The target was the RNA 2',3'-cyclic phosphodiesterase from Jeotgalibacillus.

Target sequence: MQLEALEMSNPHYFIAAELPADVKEKIEKQKKQWSEKFKFKQWTHMEDLHITLAFLGAADEKEIEQYQRYLKEKIPELPAADLVIERTDYFGREANPRIFWIGPKDELGLQTLYNLVQQIVAKAGGTTEKRPYRPHITLAKKWIGNETFQLPESIQAIDFTVSSVALYRIHPAESPKYEVVARFMMQQ

Starting antibody Fv, numbered sequentially along each chain: VH: EVQLVESGGGLVQPGGSLRLSCAASGYISRYLGMNWVRQAPGKGLEWVGWIKRRNGKTTYAADFKRRFTFSLDTSKSTAYLQMNSLRAEDTAVYYCAKMGSESDNTIVAFDVWGQGTLVTVSS VL: DIQMTQSPSSLSASVGDRVTITCSASQDDYSPYNWYQQKPGKAPKVLIYFADKLQSGVPSRFSGSGSGTDFTLTISSLQPEDFATYYCQQLNALGATFGQGTKVEIK

Here is the predicted structure of the unmutated complex.
């Protein structure tokens, strides 16, 4: 019974826009300052910072090969997306949020990239997201402070270009926990 | 509330040049790009291209890439369309239109249009 | 290059009729599709964005649907003020393309 359940588990994957290393460092600097002030259970490791495009859940090697084939074909068709990160926000309750995040201003390139990735997921037989797209970079999860969380008004604006998409495998017991399985460069 | 006003249209001979202006008023910091769209008399809408206000990057529809140039003057909240080597088939009403956001989410559509300015290319 | 074809090119209908306009793309380009209304002598205005989302201030008799390469604008009960030309638009990071337009005449 337990052996069979353990043997049926597949790794979990997602597809994301990658952040340039210098952007991760800028975010890390601000995140460290906030981590001294805000009491969250988990803070995202600098190397795990990303903008999710699709959650794939558990997948086998054939499914991952199919995703890689479509991504390799289609991602190079899209131009790099120029983003500005300056918005702070949360998911969950304002006083004790489940997720504290920063996000880009509205941008057509990121929206187009998201739409393409969702179509790839549908073509590969996966489940697409039905909710409106809310692009974000998760900084922290689960407020555990005794006081009410006070959302910062903003982060100092960070301009950067998304030039690549990665397929990530999740290693839940590690930190950093996301392994790049494959990387796909956008049109330059 | 954003308003757009085009100007600079008129009569020009084939081979000539003309510069159109699109003056924006209101809260400009909310829109991401300025588009030019033309409409020949009795015909449909044709996208000419855009310029992103934030970084000045341009994209042109293929037919216009060599003859038309977009620019911005952010101090005047004005976008420009420089048209060179004009031909009779360039006769049209030229609109500017912004891509915008009504809320925290971007509307991926041309949500505010100017009234248009007529360009006539004839000898 | 992507080609956008609207159908029909024109139509006549009575007040109260259900009107359907279709738009087909030559290939799937991952675009959200938009719909615009243009009245004679006026600039276009957006009715529908992201294929099926109604712009603020647009009457609920307008609706959009579709995905992939085939998209539809529906006016559930045509009104006299709906006399206009309607355009579909593909819009993405690579640019925009309009359909050729559909003229709706009220009879």
């Amino acid at each position: 019974m337990q052996l069979e359940a353990l043997e049926m588990s597949n790794p979990h994957y997602f597809i994301a826009a990658e952040l340039p290393a210098d952007v991760k460092e800028k975010i890390e600097k601000q995140k460290k300052q906030w981590s001294e002030k805000f009491k969250f259970k988990q803070w995202t490791h600098m190397e795990d910072l990303h903008i999710t495009l699709a959650f794939l859940g558990a997948a086998d090697e054939k499914e991952i090969e199919q995703y890689q084939r479509y991504l390799k074909e289609k991602i190079p068709e899209l131009p790099a997306a120029d983003l500005v990160i300056e918005r702070t926000d949360y998911f969950g309750r304002e006083a004790n949020p489940r997720i504290f995040w920063i996000g880009p201003k509205d941008e057509l390139g990121l929206q187009t990239l998201y739409n393409l990735v969702q179509q790839i997921v549908a073509k590969a037989g996966g489940t697409t997201e039905k909710r409106p797209y809310r692009p974000h970079i998760t900084l922290a999860k689960k407020w555990i402070g005794n006081e009410t969380f006070q959302l910062p008004e903003s982060i100092q604006a960070i301009d950067f270009t998304v030039s690549s998409v990665a397929l990530y495998r999740i290693h839940p017991a590690e930190s950093p926990k996301y392994e790049v399985v494959a990387r796909f460069m956008m049109q330059q | 509330e954003v308003q757009l006003v085009e100007s600079g249209g008129g009569l020009v001979q084939p081979g000539g040049s003309l510069r159109l202006s699109c003056a924006a008023s209101g809260y400009i910091s909310r829109y991401l790009g300025m588009n030019w769209v033309r409409q020949a008399p009795g015909k449909g809408l044709e996208w000419v291209g855009w310029i992103k206000r934030r970084n000045g990057k341009t994209t042109y529809a293929a037919d216009f890439k060599r003859r038309f140039t977009f620019s911005l003057d952010t101090s005047k909240s004005t976008a420009y369309l420089q048209m060179n080597s004009l031909r009779a088939e360039d006769t049209a009403v030229y609109y500017c239109a912004k891509m915008g956001s009504e809320s925290d989410n971007t509307i991926v559509a041309f949500d505010v249009w100017g009234q248009g300015t007529l360009v006539t290319v004839s000898s | 290059d992507i080609q956008m074809t609207q159908s029909p090119s024109s139509l006549s209908a009575s007040v109260g009729d259900r009107v359907t306009i279709t738009c087909s793309a030559s290939q799937d380009d991952y675009s959200p599709y938009n719909w615009y209304q243009q009245k004679p002598g006026k600039a276009p205005k957006v009715l529908i964005y992201f294929a099926d989302k109604l712009q603020s201030g647009v009457p609920s008799r307008f609706s959009g649907s579709g995905s992939g390469t085939d998209f539809t604008l529906t006016i559930s009960s045509l009104q006299p003020e709906d006399f206009a030309t309607y355009y579909c638009q593909q819009l993405n990071a690579l640019g925009a393309t309009f359909g050729q337009g559909t003229k709706v005449e009220i009879k």

Every structure and every effect on binding described here was predicted by computer, not measured.

## Candidate 1: light-chain P32N/K53R

In the starting design, light-chain P32 in CDR-L1 only grazed target N115, and K53 in CDR-L2 had no stable contact. With P32N/K53R, the predicted verdict for binding was a large improvement, and this became the working design.

Light-chain N32 hydrogen-bonded to target N115, light-chain Y30 also settled against that residue, and light-chain R53 reached target P132. An amide can pair with asparagine as a proline ring cannot, which probably helped, although neither mutation was tested alone.

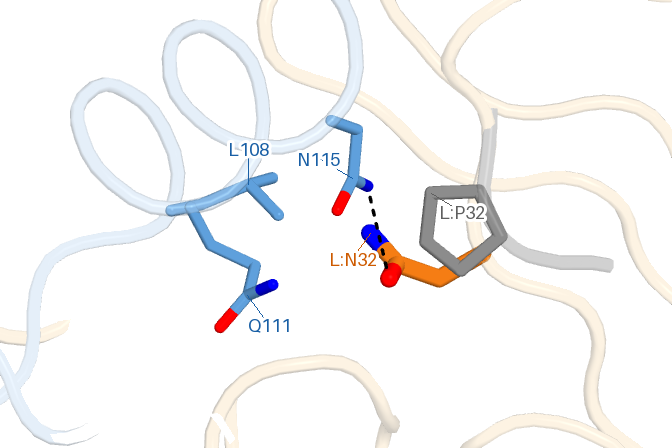
Light-chain P32N near target L108, Q111 and N115, with the old side chain gray, the new one orange and target residues blue. Only one of the repeated predictions is pictured each time, with dashes for its possible hydrogen bonds; the discussion ignores those that don't recur across predictions.

## Candidate 2: heavy-chain I107T

Heavy-chain I107 in CDR-H3 rested against target D106. Were the binder to take on I107T, the predicted result would be essentially no change in binding, so the working design stayed as it was.

The smaller threonine made no lasting contact, while heavy-chain R54 gained a hydrogen bond to target T161. Either the isoleucine contributed little or the changes offset each other.

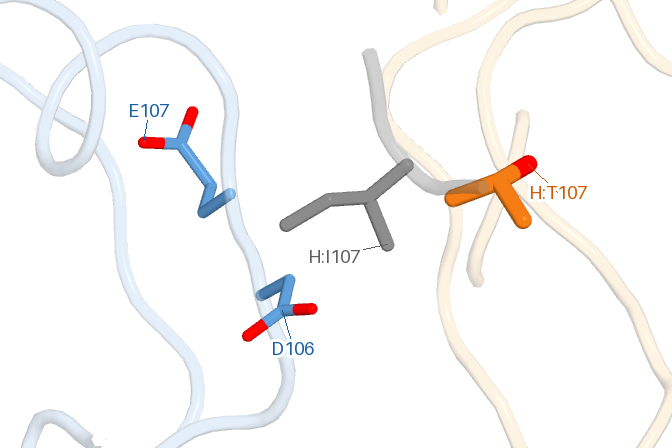
Heavy-chain I107T beside target D106 and E107.

## Candidate 3: heavy-chain N105Q

Heavy-chain N105 in CDR-H3 had no consistent hold on the target. Checked in silico, N105Q looked like a binder upgrade, and it joined the working design.

The longer glutamine just brushed target D106, and heavy-chain K52 gained a salt bridge to target D82. So faint a direct contact hardly explained the gain, which may have been indirect.

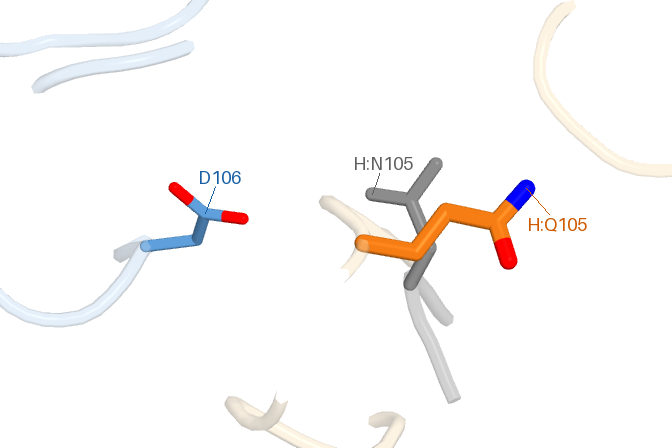
Heavy-chain N105Q beside target D106.

## Candidate 4: heavy-chain N55L, light-chain Y30N

Heavy-chain N55 in CDR-H2 hydrogen-bonded to target D82. Light-chain Y30 in CDR-L1 lay against target L78, T112, N115 and L116, hydrogen-bonding to E77 and, through a backbone contact, to N115. With N55L/Y30N, the binder was predicted to be far looser than the working design and was dropped.

Leucine could not hydrogen-bond to target D82, and the bridge from heavy-chain K52 to that residue also vanished. Light-chain N30 stayed with target N115 and L116 and bonded to Q119, but lost E77, L78 and T112. Losing either the polar partner or the broad ring could have been costly.

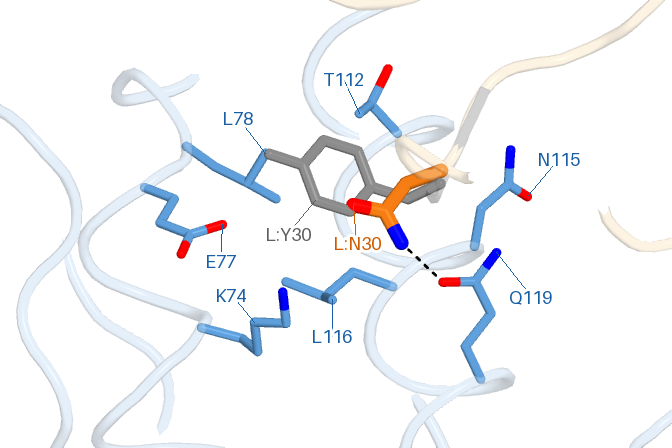
Light-chain Y30N among target K74, E77, L78, T112, N115, L116 and Q119.

## Candidate 5: light-chain N32E/N92M

Light-chain N32 hydrogen-bonded to target N115, and light-chain N92 in CDR-L3 sat against target T112. When N32E/N92M was introduced, predicted binding weakened sharply, and the pair was discarded.

The complex could not be modelled reliably, so no new contacts could be assigned. A charge or a longer side chain may have fitted poorly against this target helix, but that remained conjecture.

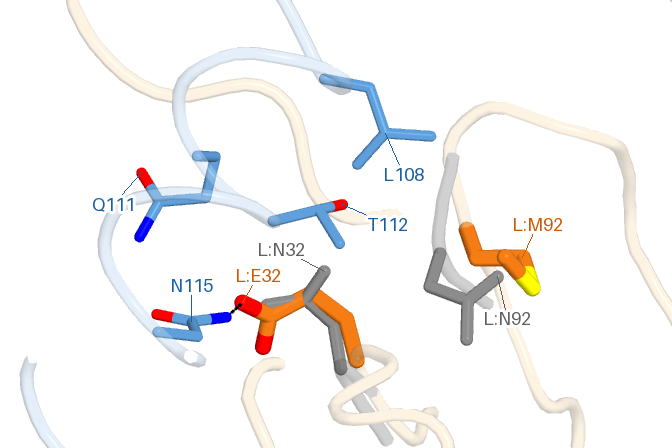
Light-chain N32E/N92M with target L108, Q111, T112 and N115.

## Candidate 6: heavy-chain E102K/V108H, light-chain N92I/L94M

In CDR-H3, E102 skimmed target K105 and D106, and V108 met target L108 and Q111. In CDR-L3, N92 contacted target T112 and L94 contacted target P79. The computed verdict on E102K/V108H with N92I/L94M was a severe impairment, and none was kept.

Heavy-chain H108 added target E107 and light-chain M94 added target L78, but heavy-chain K102 lost touch and light-chain I92 only grazed target L108 and T112. Light-chain N32, F50 and R53 also lost their contacts with target N115, Q111 and P132, respectively. Poorer seating of the light chain plausibly outweighed the additions.

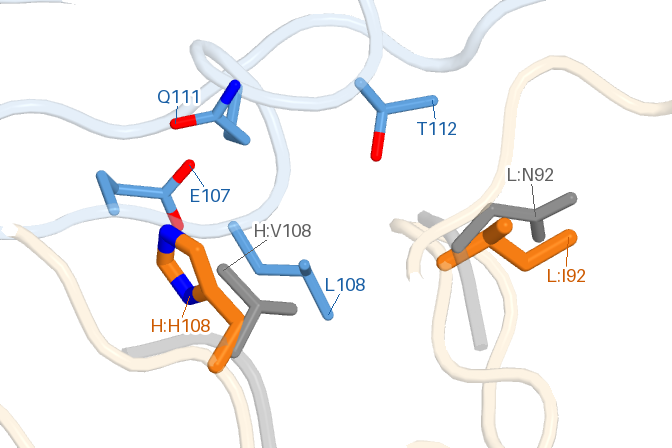
Heavy-chain V108H and light-chain N92I with target E107, L108, Q111 and T112.

## Candidate 7: light-chain N92K

Light-chain N92 nestled against target T112. Were it changed by N92K alone, the expected result would be a large loss of binding, so asparagine stayed.

The lysine made only glancing contact with target L108 and T112. Heavy-chain R30 and Y31 gained bonds to target E86, while heavy-chain bonds from R30 to target D159 and from K52 and N55 to target D82 disappeared. A poor fit here apparently shifted the wider interface. Together with the methionine and isoleucine candidates, this suggested that the position suited a compact, neutral, polar residue.

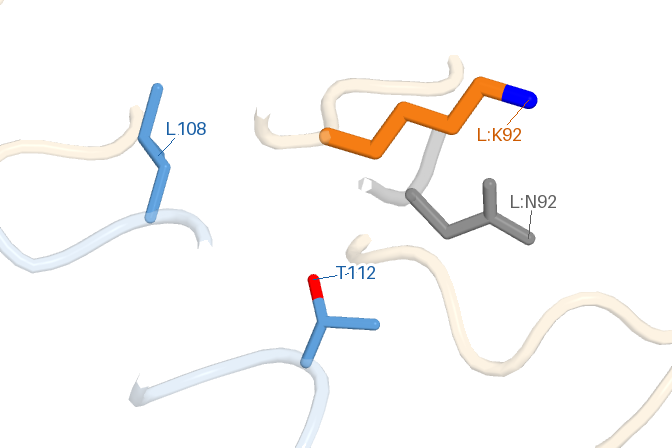
Light-chain N92K beside target L108 and T112.

## Candidate 8: light-chain D28E/L94Y

Light-chain D28 in CDR-L1 lightly touched target Q119, and light-chain L94 leaned on target P79. In silico, D28E/L94Y looked like a major downgrade and was set aside.

Light-chain E28 remained marginal, while Y94 contacted target L78 and P79 and hydrogen-bonded to the backbone of E77 and L78. The heavy chain gained contacts with target V84 and E86, but lost salt bridges to D82 and D159 and the contact of its V108 with target Q111. The bulky tyrosine may have won local contacts by displacing the rest of the binder.

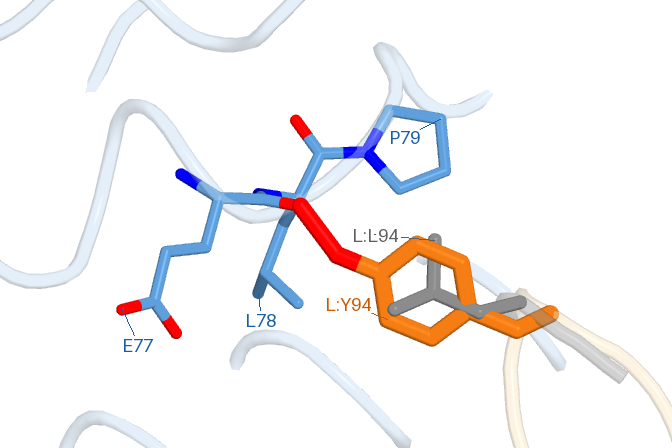
Light-chain L94Y beside target E77, L78 and P79.

## Candidate 9: heavy-chain R30K, light-chain Y30S

Heavy-chain R30 in CDR-H1 formed a salt bridge with target D159, and light-chain Y30 stretched from target E77 to L116. R30K/Y30S gave a binder predicted to be much looser than the working design, and it was not retained.

The shorter lysine found no stable partner. Like asparagine before it, light-chain S30 kept target N115 and L116 and bonded to Q119, but gave up E77, L78 and T112. The recurrence pointed toward the missing ring, though it did not isolate it.

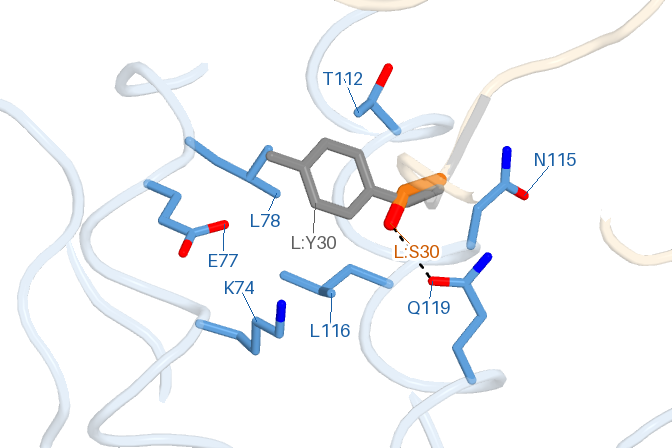
Light-chain Y30S among target K74, E77, L78, T112, N115, L116 and Q119.

## Candidate 10: heavy-chain Y31H/S103E, light-chain Y30F/F50Q

Heavy-chain Y31 in CDR-H1 contacted target V84 and hydrogen-bonded to D159, while heavy-chain S103 in CDR-H3 had no regular partner. Light-chain Y30 offered its hydroxyl to target E77, and light-chain F50 in CDR-L2 covered target Q111. With Y31H/S103E and Y30F/F50Q, modelled binding weakened, and the working design stood.

Heavy-chain H31 kept target V84 but lost D159, and heavy-chain E103 gained a backbone hydrogen bond with target R87. Light-chain Q50 scarcely reached target Q111, and F30 preserved the ring contacts without the E77 bond. Keeping the ring may explain why the loss was milder than with asparagine or serine.

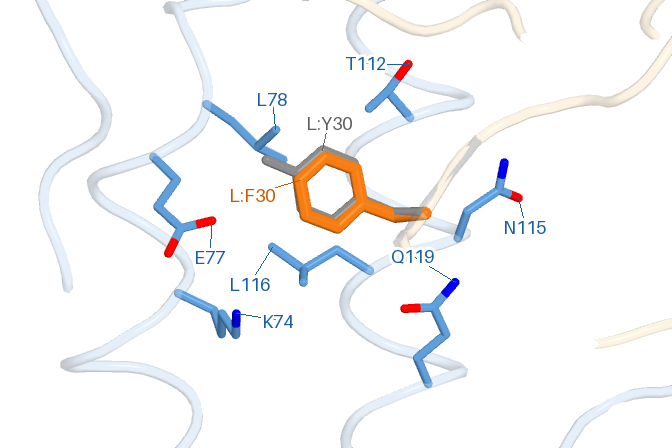
Light-chain Y30F among target K74, E77, L78, T112, N115, L116 and Q119.

## Candidate 11: heavy-chain S29T, light-chain Y30F

Heavy-chain S29 in CDR-H1 brushed target K105, and light-chain Y30 held target E77 and the nearby helix. For S29T/Y30F, the predicted verdict was impairment, and neither mutation was kept.

Heavy-chain T29 had no persistent contact. Light-chain F30 retained target L78, N115 and L116 but lost T112 and the E77 bond. Since the serine had touched so little, the missing tyrosine hydroxyl was the likelier cause.

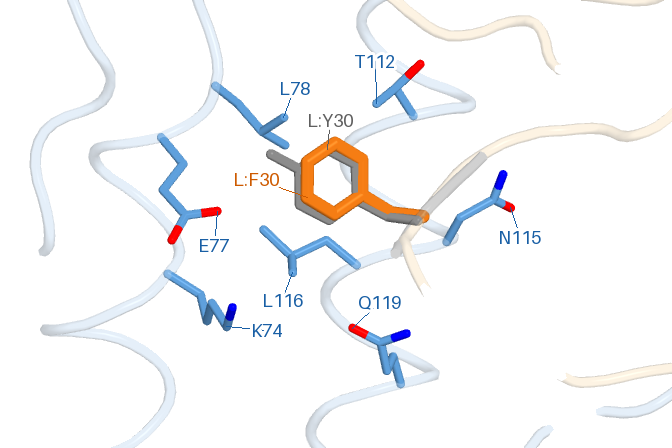
Light-chain Y30F with target K74, E77, L78, T112, N115, L116 and Q119.

## Candidate 12: heavy-chain V108F, light-chain L91I

Heavy-chain V108 touched target L108 and Q111, and light-chain L91 in CDR-L3 also met target L108. Were the binder to adopt V108F/L91I, the expected result would be improved binding, and the pair entered the working design.

Heavy-chain F108 extended to target E107, and light-chain I91 kept target L108. Better hydrophobic cover of that leucine was a plausible reason, although histidine had reached the same residues in candidate 6 and neither mutation was isolated. The gain came despite heavy-chain E102 approaching the like-charged target D106, and despite heavy-chain R30 and K52 losing their bridges to target D159 and D82.

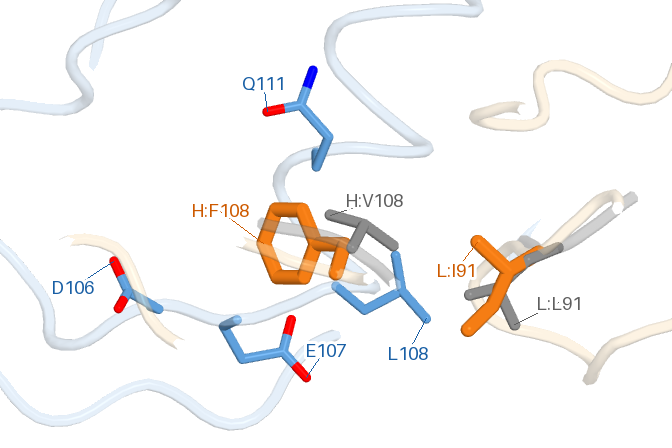
Heavy-chain V108F and light-chain L91I with target D106, E107, L108 and Q111.

## Candidate 13: heavy-chain R30S/Y31T/D104G, light-chain D29K

Heavy-chain R30 and CDR-H3 residue D104 now lacked stable contacts, while heavy-chain Y31 touched target V84 and K105 and bonded to E86. Light-chain D29 in CDR-L1 grazed target T112. Checked in silico, R30S/Y31T/D104G with D29K looked like an upgrade and became the working design.

Light-chain K29 formed a salt bridge with target E77. Heavy-chain T31 kept target V84 and K105 and traded E86 for a bond to the D106 backbone, while heavy-chain S30 skimmed target K105 and G104 stayed free. Heavy-chain Y27 and T106 gained hydrogen bonds to target K105 and D106, respectively, as heavy-chain L32 and E102 lost contacts. Better charge matching and a closer fit to this loop could both have contributed.

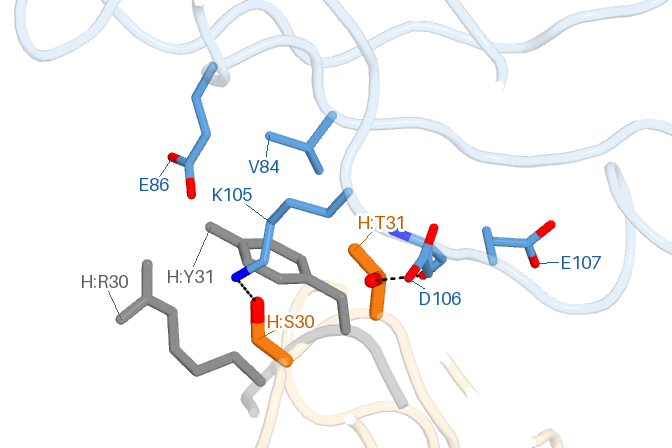
Heavy-chain R30S/Y31T with target V84, E86, K105, D106 and E107.

## Candidate 14: heavy-chain K52E/F108I, light-chain D28N/I91F

Heavy-chain K52 in CDR-H2 formed a salt bridge with target E107, and heavy-chain F108 covered target E107, L108 and Q111. Light-chain D28 bonded to target Q119, and I91 touched target L108. K52E/F108I with D28N/I91F produced a binder predicted to be far looser than the working design, and it was dropped.

Light-chain N28 and F91 preserved their contacts. Heavy-chain E52 and I108 both lost target E107, and E52 sat near the like-charged target D82. Several heavy-chain contacts with target K105 and D106 also went. Charge reversal beside acidic residues was the most obvious suspect, but was not tested alone.

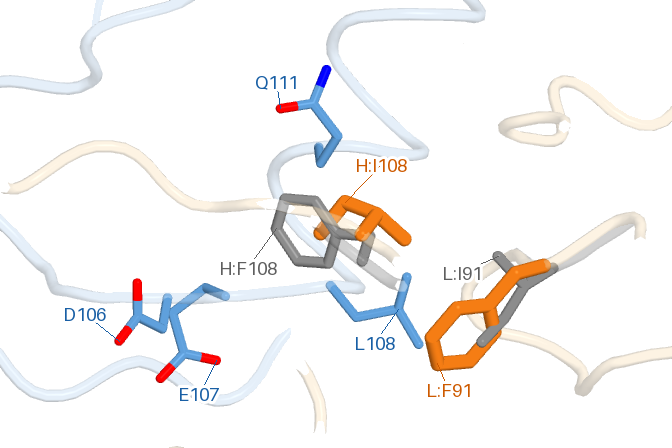
Heavy-chain F108I and light-chain I91F with target D106, E107, L108 and Q111.

## The best design

Candidate 13 was best overall, carrying heavy-chain R30S/Y31T/D104G/N105Q/V108F and light-chain D29K/P32N/K53R/L91I. Its interface was modelled with confidence, and its predicted binding was far better than the starting design's.

Final sequence: VH: EVQLVESGGGLVQPGGSLRLSCAASGYISSTLGMNWVRQAPGKGLEWVGWIKRRNGKTTYAADFKRRFTFSLDTSKSTAYLQMNSLRAEDTAVYYCAKMGSESGQTIFAFDVWGQGTLVTVSS VL: DIQMTQSPSSLSASVGDRVTITCSASQDKYSNYNWYQQKPGKAPKVLIYFADRLQSGVPSRFSGSGSGTDFTLTISSLQPEDFATYYCQQINALGATFGQGTKVEIK

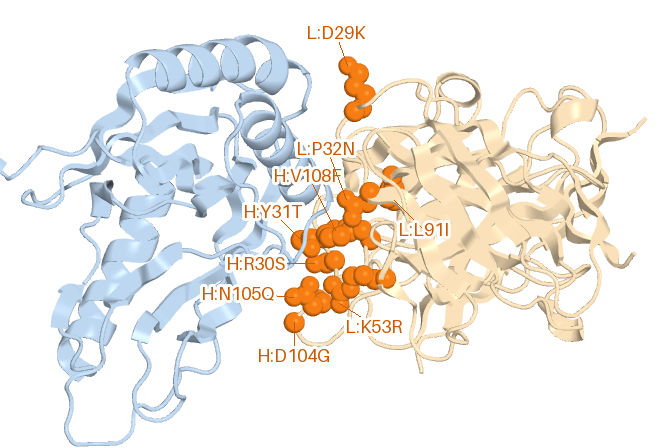
The final complex, with the target pale blue, the binder pale orange and side chains that differ from the start as orange spheres.

## What the predictions favored

Around the target helix from L108 to Q119, the predictions favored hydrophobic cover beside compact polar groups. Heavy-chain W50 and F108 and light-chain I91 surrounded target L108, and light-chain F50 covered target Q111. Light-chain N92 and A93 fitted against target T112, with L94 beside target P79. Light-chain N32 and D28 hydrogen-bonded to target N115 and Q119, respectively. Tyrosine was preferred at light-chain 30, with its ring against the helix and its hydroxyl bonded to target E77.

At the target's acidic residues, the predictions favored positive charges and hydrogen-bond donors. Light-chain K29 met target E77, and heavy-chain K52 met target E107. Heavy-chain R54 paired with target D159, and heavy-chain N55 and K57 with target D82. Heavy-chain Y27, T31 and T106 supplied hydroxyl-bearing residues along the target's K105–D106 loop.

The clearest mutation to avoid was lysine at light-chain 92. Evidence from combined mutations also argued against other replacements there, against giving up light-chain Y30, against larger residues at light-chain 94, and against an acid at heavy-chain 52 or light-chain 32. Extra local contacts were no guarantee of better predicted binding when contacts elsewhere were lost.